A minibinder for the methyltransferase RsmD

The target was the 16S rRNA (guanine(966)-N(2))-methyltransferase RsmD from Anaplasmataceae, or possibly one domain of it: MLRITSGKYRGRKIFSDKFLDARPAMSIVRESVFNIISSRMSIQGSKVLDLFCGSGSLSFEALSRGAASALLVDINHYNLRLVKQTSEYLGLIDNVVLMCCDVERLSIANDQYDIVFVDPPYNNPMLVDITLNILINFNWVRNNSMIMVRVNKKTSVVFPAGYHILVERTYGTSKVIMLQCSKEA

The starting design was a minibinder of 69 residues: MSLEERVKEYKRKRGLTAKVEKEITPKGNARYSVFVAPASISESSISRSDALEVFYGASEEWLEKLLAN

Structure prediction before any mutation:
Amino acid sequence: MLRITSGKYRGRKIFSDKFLDARPAMSIVRESVFNIISSRMSIQGSKVLDLFCGSGSLSFEALSRGAASALLVDINHYNLRLVKQTSEYLGLIDNVVLMCCDVERLSIANDQYDIVFVDPPYNNPMLVDITLNILINFNWVRNNSMIMVRVNKKTSVVFPAGYHILVERTYGTSKVIMLQCSKEA
Amino acid sequence: MSLEERVKEYKRKRGLTAKVEKEITPKGNARYSVFVAPASISESSISRSDALEVFYGASEEWLEKLLAN
């Protein structure tokens, strides 16, 4: 059972199913990621994009810590059904939009996001590069947007132009790389 | 034109068909689900399995931003 670690909803449940999302970000990973984010920007009022969202745990952490809204994307409709249930349980229906689609098919954004989570399945690590290019090329991110990438610790990732590595941390068998977007206006 | 009709027209101009469903949340806010499918699927027949993308819980503001593209 996943629980929110801090903020308005601290201690509240995030509904999850291990057969739908086998590798959720554990509480120590979530706490560490949000410590890094909060040291560099205010989470309050931010817009969150959660790609490959699974149970949505990172988005619900952000919302609990004061984010204004989240767009949660997953190709698996059953993941989004659980996300909807969590949003109902927390009273956050008005703060989330759910999108069932393939991230590779995303096109021109209708908004820019301040905090982005990129957590693709480990068996397809090339999705990291594909996703990072989509975010910049189709205007999903702005200058100074913070992007979290989570991959297997043995995965080598080369990031496209427009991203700067801020922090890299290993947690068990995974590593988290925090990026900042550097876009010319 | 209603917001629903404007969303359908926006998708139609891009060679797609959309079904739009509106619900009112407990707080009284309008929220929309949008099912987008290839133009070969009739609007009234769109199922989840037909959809290329589905949005749940879109606000009026969120959809207005979509339409501004």

The site centred on an exposed target strand running from Val96 to Cys101. The binder's third strand lay alongside it, with Val54 and Tyr56 forming backbone hydrogen bonds to target Cys100 and Leu98. On one flank, Asn29 and Arg31 of the binder's second strand engaged target Asp94. On another, the binder's second helix and tail covered target Leu71, Val97 and the loop from Ile108 to Asp111.

All structures and effects reported here were computed from a structural model and remain unverified by experiment. Each mutant was made from, and compared with, the best design up to that point, called the template. Substitutions always refer to the binder.

Mutant 1. The substitution p.Trp62Phe altered a residue in the second helix that rested against target Leu71, Val97 and Asn110, and whose backbone hydrogen-bonded to Asn110. Predicted affinity was far lower, and the starting design remained the template. The model could not place the mutant reliably, so there were no new contacts to interpret. Phenylalanine is smaller than tryptophan, and this version of the binder may have depended on the larger ring to seat its helix.

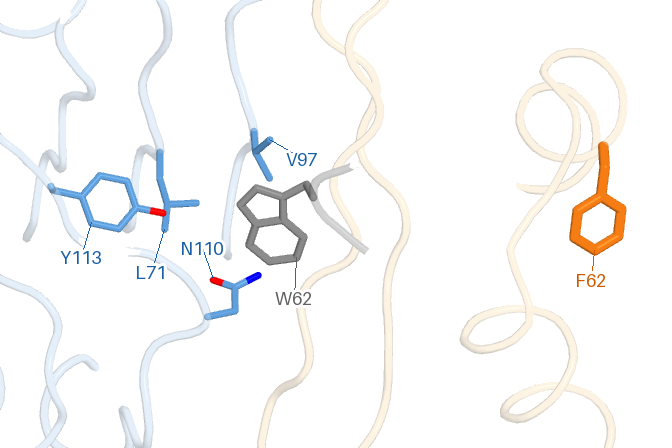
The p.Trp62Phe mutant overlaid on the template's pose near target Leu71, Val97, Asn110 and Tyr113, with the old side chain gray, the new one orange and target residues blue. The close-ups each come from a single predicted structure, whose polar contacts are dashed; the discussion ignores those that don't recur across predictions.

Mutant 2. Here p.Arg48Glu was paired with p.Phe55Tyr. Arg48, in a binder loop, had touched target His77, while Phe55, in the third strand, had lain on target Met99. Predicted affinity was essentially unchanged, and neither substitution was kept. Both contacts survived, and Glu48 added a salt bridge to target Arg81. An exposed ion pair often gains little because both partners must give up water, which may explain why this one brought no visible benefit.

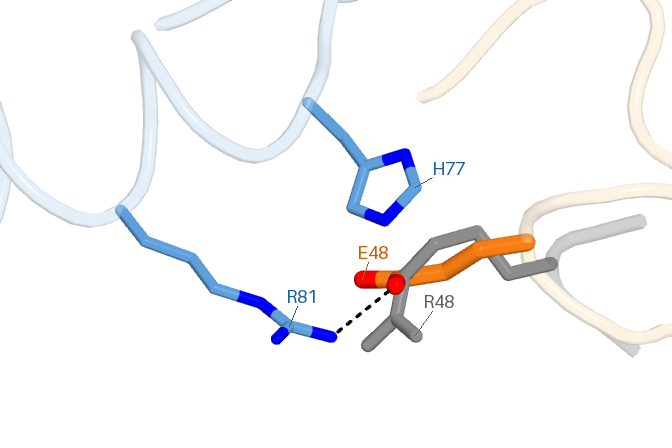
The substitution p.Arg48Glu with target His77 and Arg81.

Mutant 3. In the first helix, p.Lys11Tyr replaced a lysine that had no lasting contact with the target. The change was predicted to strengthen binding, and this mutant became the template. Tyr11 also stayed clear of the target, although binder Lys27 gained a hydrogen bond to the backbone of target Gly91. Any effect of the tyrosine was presumably indirect, perhaps through the binder's own packing.

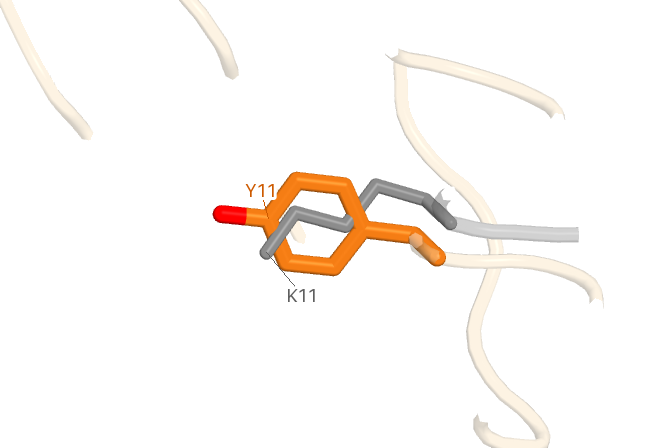
The substitution p.Lys11Tyr, with no target residue close enough to draw.

Mutant 4. This mutant combined p.Arg48Phe, p.Phe55Met and p.Ala58Phe. Arg48 had touched target His77 and sat near the like-charged target Arg81. In the third strand, Phe55 had covered target Met99, and Ala58 had only grazed target Val97. Together the substitutions were predicted to diminish binding severely, and all were discarded. No dependable binding arrangement emerged. A bulky ring in place of the small Ala58 could have crowded the interface, but its effect could not be separated from the other two.

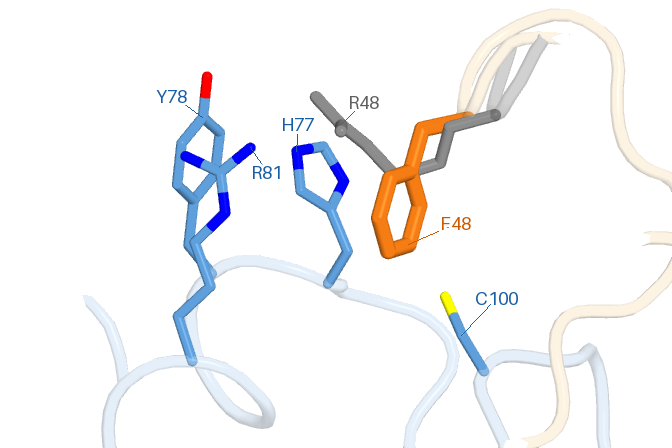
The substitution p.Arg48Phe with target His77, Tyr78, Arg81 and Cys100.

Mutant 5. The single substitution p.Ala58Thr changed the alanine that brushed target Val97. It was predicted to weaken binding, so the template stood. Thr58 made no closer contact with the valine, and a hydrogen bond from binder Thr25 to target Asp94 disappeared. A polar hydroxyl may have been poorly suited to this hydrophobic neighbour, though the local contacts gave no clear explanation.

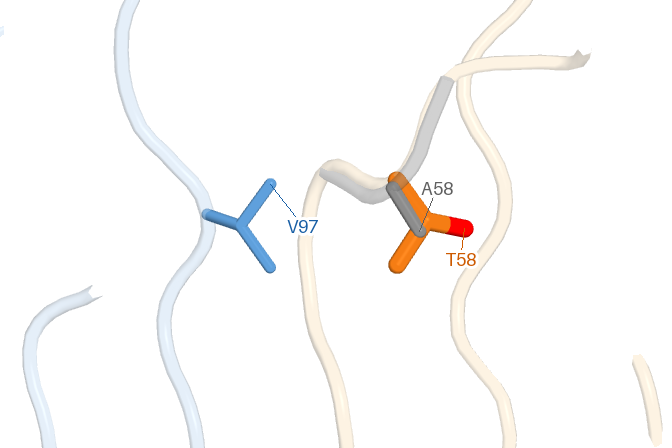
The substitution p.Ala58Thr beside target Val97.

Mutant 6. Two third-strand residues were enlarged by p.Val54Trp and p.Ala58Leu. Val54 had paired with target Cys100 through its backbone, and Ala58 had lain just within reach of target Val97. Predicted affinity stayed about level, and the pair was not adopted. Trp54 kept the backbone bond and spread over target His77, Leu80 and Cys100, while Leu58 packed against Val97. Binder Tyr56 reached target Lys84, and binder Lys65 bonded to the backbone of target Asn110. However, binder Trp62 came away from target Leu71 and Val97, and the bond from binder Lys27 to target Gly91 was lost. The gains and losses probably offset each other.

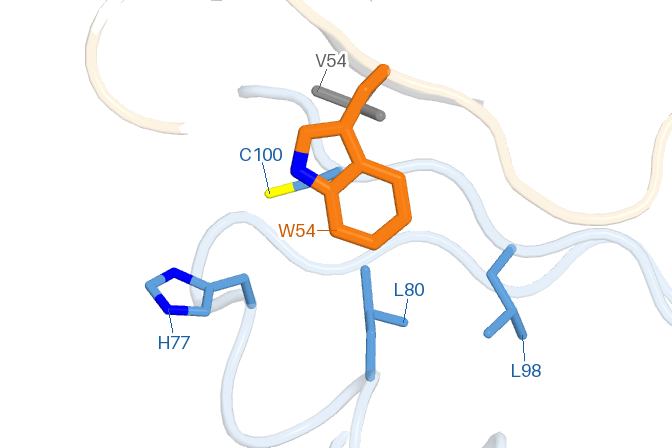
The substitution p.Val54Trp with target His77, Leu80, Leu98 and Cys100.

Mutant 7. The substitutions p.Asn29Asp and p.Tyr56Arg were made together. Asn29, in the second strand, had touched and hydrogen-bonded to target Asp94. Tyr56, in the third, had packed against target His77 and Leu98, bonding to the histidine and to the leucine's backbone. Predicted affinity was much lower, and the template was retained. The model found no trustworthy placement for the binder. Asp29 would have brought a negative charge up to Asp94, and Arg56 a positive one near target Arg81 and Lys84, so repulsion at either place was plausible.

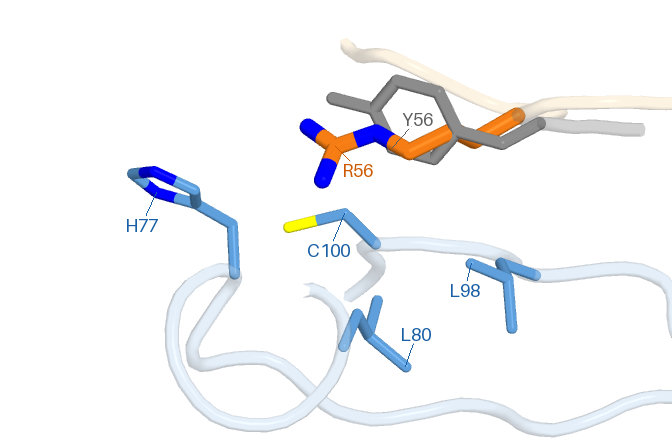
The substitution p.Tyr56Arg with target His77, Leu80, Leu98 and Cys100.

Mutant 8. Near the end of the second helix, p.Leu66Gly removed a side chain that had leaned on target Asn110. Binding was predicted to be much the same, and the leucine stayed in the template. Gly66 scarcely reached Asn110, and binder Lys65 also lost its packing there, but binder Trp62 gained a hydrogen bond to target Tyr113. Either the leucine contributed little or the new bond made up for it.

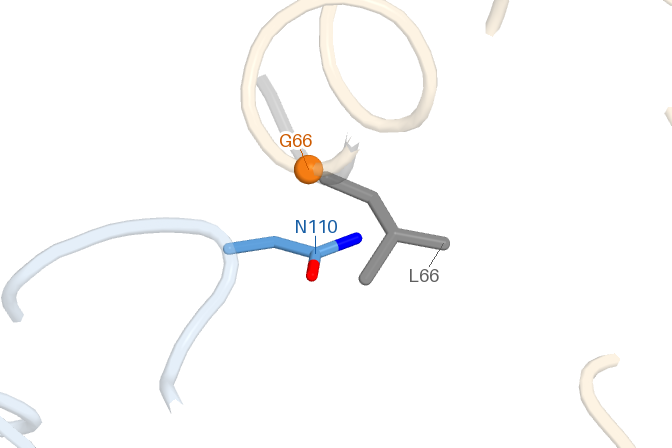
The substitution p.Leu66Gly beside target Asn110.

Mutant 9. This mutant carried p.Arg31Leu in the second strand and p.Leu52Phe in the third. Arg31 had held target Asp94 through packing, a salt bridge and a hydrogen bond to its backbone. Leu52 had only skimmed target Cys100, Cys101 and Arg105. The pair was predicted to weaken binding greatly and was dropped. Leu31 made just glancing contact with target Ile93 and Asp94, and Phe52 engaged no more closely than the leucine had. Hydrogen bonds from binder Thr25, Lys27 and Trp62 to target Asp94, Gly91 and Asn110, respectively, also vanished. Since leucine cannot complement a carboxylate, losing the arginine was the likelier cause, although it was not tested alone.

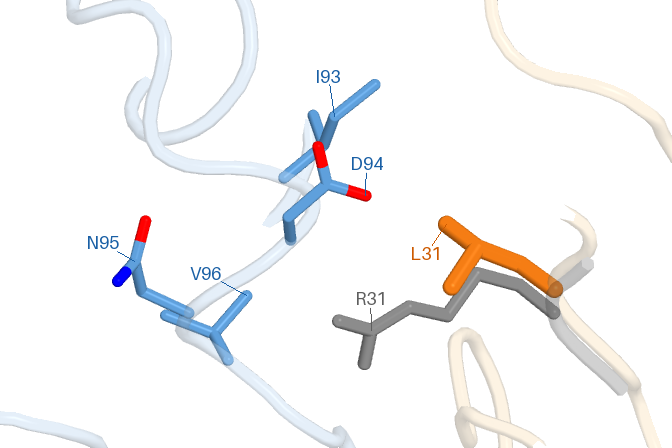
The substitution p.Arg31Leu with target Ile93, Asp94, Asn95 and Val96.

Mutant 10. In a binder loop, p.Lys27Gln replaced the lysine that hydrogen-bonded to the backbone of target Gly91. Predicted affinity hardly moved, and the template was unchanged. Gln27 lost that bond and only brushed target Asp94. The bond therefore seemed dispensable, and it was unlikely to account for the improvement in mutant 3.

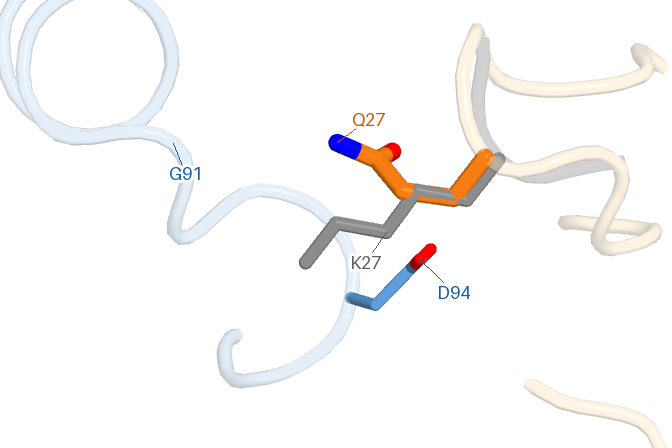
The substitution p.Lys27Gln with target Gly91 and Asp94.

Mutant 11. The third strand received p.Glu53Met and p.Tyr56Glu. Glu53 had lain against target Met99. Tyr56 had packed on target His77 and Leu98, with hydrogen bonds to the histidine and to the leucine's backbone. The combination was predicted to boost binding, and both substitutions entered the template. Met53 reached target Cys101 as well as Met99, and its flexible, nonpolar chain probably suited these sulfur-containing residues better than a carboxylate had. Glu56 kept only the backbone bond to Leu98, though its charge may have complemented the basic target residues nearby. Binder Trp62 lost its backbone bond to target Asn110. The credit could not be divided between the two substitutions.

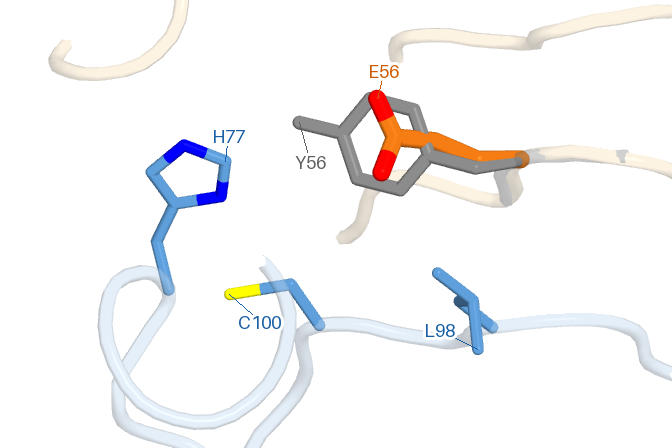
The substitution p.Tyr56Glu with target His77, Leu98 and Cys100.

Mutant 12. The substitution p.Trp62Phe was now made in the updated template, where the tryptophan still packed against target Leu71, Val97 and Asn110. Predicted affinity was about the same, and the change was not carried forward. Phe62 maintained the same packing contacts. The contrast with mutant 1 showed how much a prediction could depend on the rest of the sequence. The substitutions adopted since then may have left the binder less reliant on the larger ring.

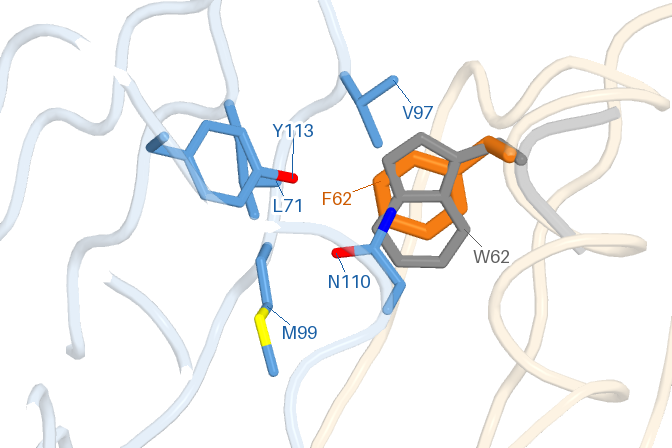
The substitution p.Trp62Phe with target Leu71, Val97, Met99, Asn110 and Tyr113.

Mutant 13. With p.Glu56Arg, the charge was reversed at a third-strand residue whose only steady contact was its backbone bond to target Leu98. Predicted affinity was lower, so the glutamate was kept. Arg56 preserved that bond, and the contacts alone did not explain the loss. Longer-range repulsion from target Arg81 and Lys84 was a reasonable inference, and it would also fit mutant 7.

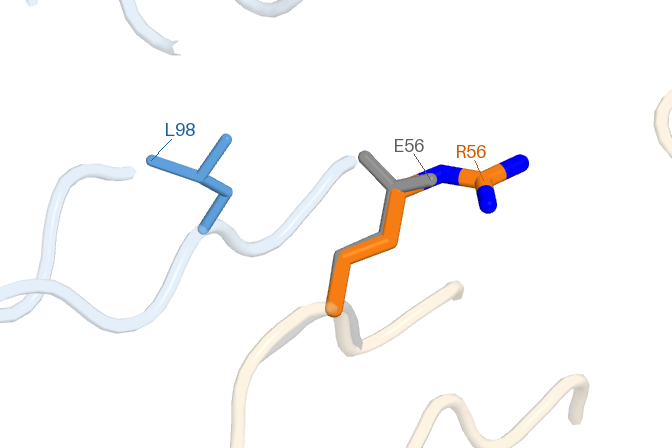
The substitution p.Glu56Arg beside target Leu98.

Mutant 14. This mutant brought together p.Glu4Ile, p.Phe55Leu and p.Trp62Phe. Glu4, in the first helix, had made no consistent target contact. Phe55 had rested on target Met99, and Trp62 on target Leu71, Val97 and Asn110. The set was predicted to strengthen binding and became the new template. Ile4 remained away from the target, Phe62 kept the tryptophan's contacts, and Leu55 touched target Val97 in addition to Met99. Because p.Trp62Phe alone had been neutral in this template, the gain probably involved a better fit of Leu55, an indirect effect of Ile4, or the combination.

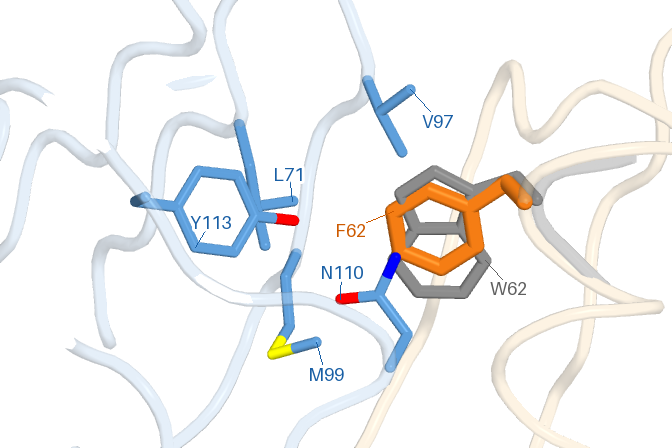
The substitution p.Trp62Phe in mutant 14, with target Leu71, Val97, Met99, Asn110 and Tyr113.

Mutant 15. Bulk was shifted from the second helix to the third strand by p.Leu55Trp and p.Phe62Leu. Leu55 had contacted target Val97 and Met99, and Phe62 target Leu71, Val97 and Asn110. The exchange was predicted to diminish binding and was not kept. Trp55 extended to Leu71 and Asn110 while holding the earlier contacts, whereas Leu62 no longer reached Leu71. Binder Glu56 gained packing on target Lys84 and Leu98 and a salt bridge to the lysine. The added contacts did not help overall, perhaps because this patch was better covered by a ring from the helix than by one from the strand.

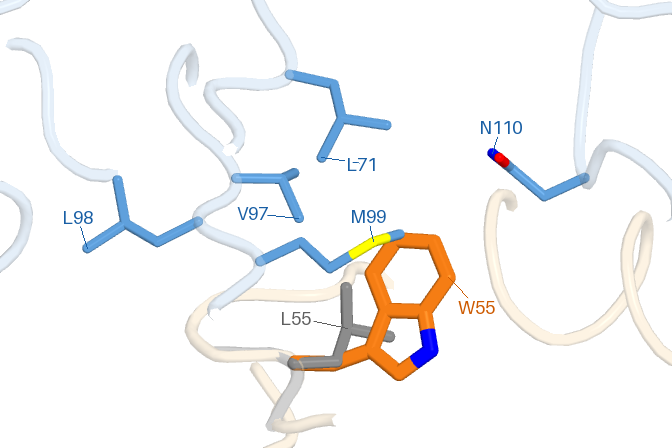
The substitution p.Leu55Trp with target Leu71, Val97, Leu98, Met99 and Asn110.

The best design was mutant 14, which carried p.Glu4Ile, p.Lys11Tyr, p.Glu53Met, p.Phe55Leu, p.Tyr56Glu and p.Trp62Phe. Its predicted affinity was far higher than that of the starting design, and its interface was modelled with confidence.

Its sequence was: MSLIERVKEYYRKRGLTAKVEKEITPKGNARYSVFVAPASISESSISRSDALMVLEGASEEFLEKLLAN

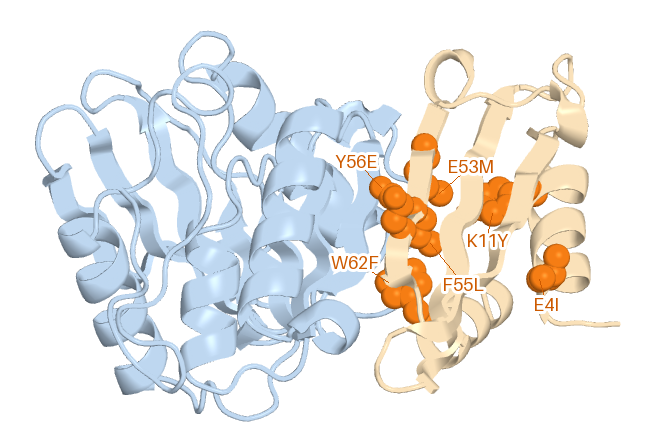
The whole final complex, with the target pale blue, the binder pale orange and the side chains that differ from the start shown as orange spheres.

Overall, the predictions favored a binder strand paired through the backbones of positions 54 and 56 with target Cys100 and Leu98. Beside that pairing, they favored nonpolar side chains over target Leu71, Val97, Met99 and Cys101: methionine at binder position 53, leucine at 55 and an aromatic ring at 62. Phenylalanine served at 62 in the later templates but not in the starting design. At target Asp94, the favored partners were the binder's hydrogen-bond donors Thr25 and Asn29 and its positively charged Arg31. Glutamate was preferred to arginine at binder position 56, and alanine to threonine at 58. Binder Lys65 and Asn69 met target Asp111 and Ala109 but were never varied, while binder positions 27 and 66 tolerated the changes tried. Positions 4 and 11 changed in improved designs without touching the target, so the binder's own fold may also have mattered.

The predictions argued against arginine at position 56 and threonine at 58. With less certainty, since these were tried only in combinations, they also argued against an acid at 29, loss of the arginine at 31, phenylalanine at 58, and moving the aromatic ring from 62 to 55. Extra contacts alone did not reliably raise predicted affinity.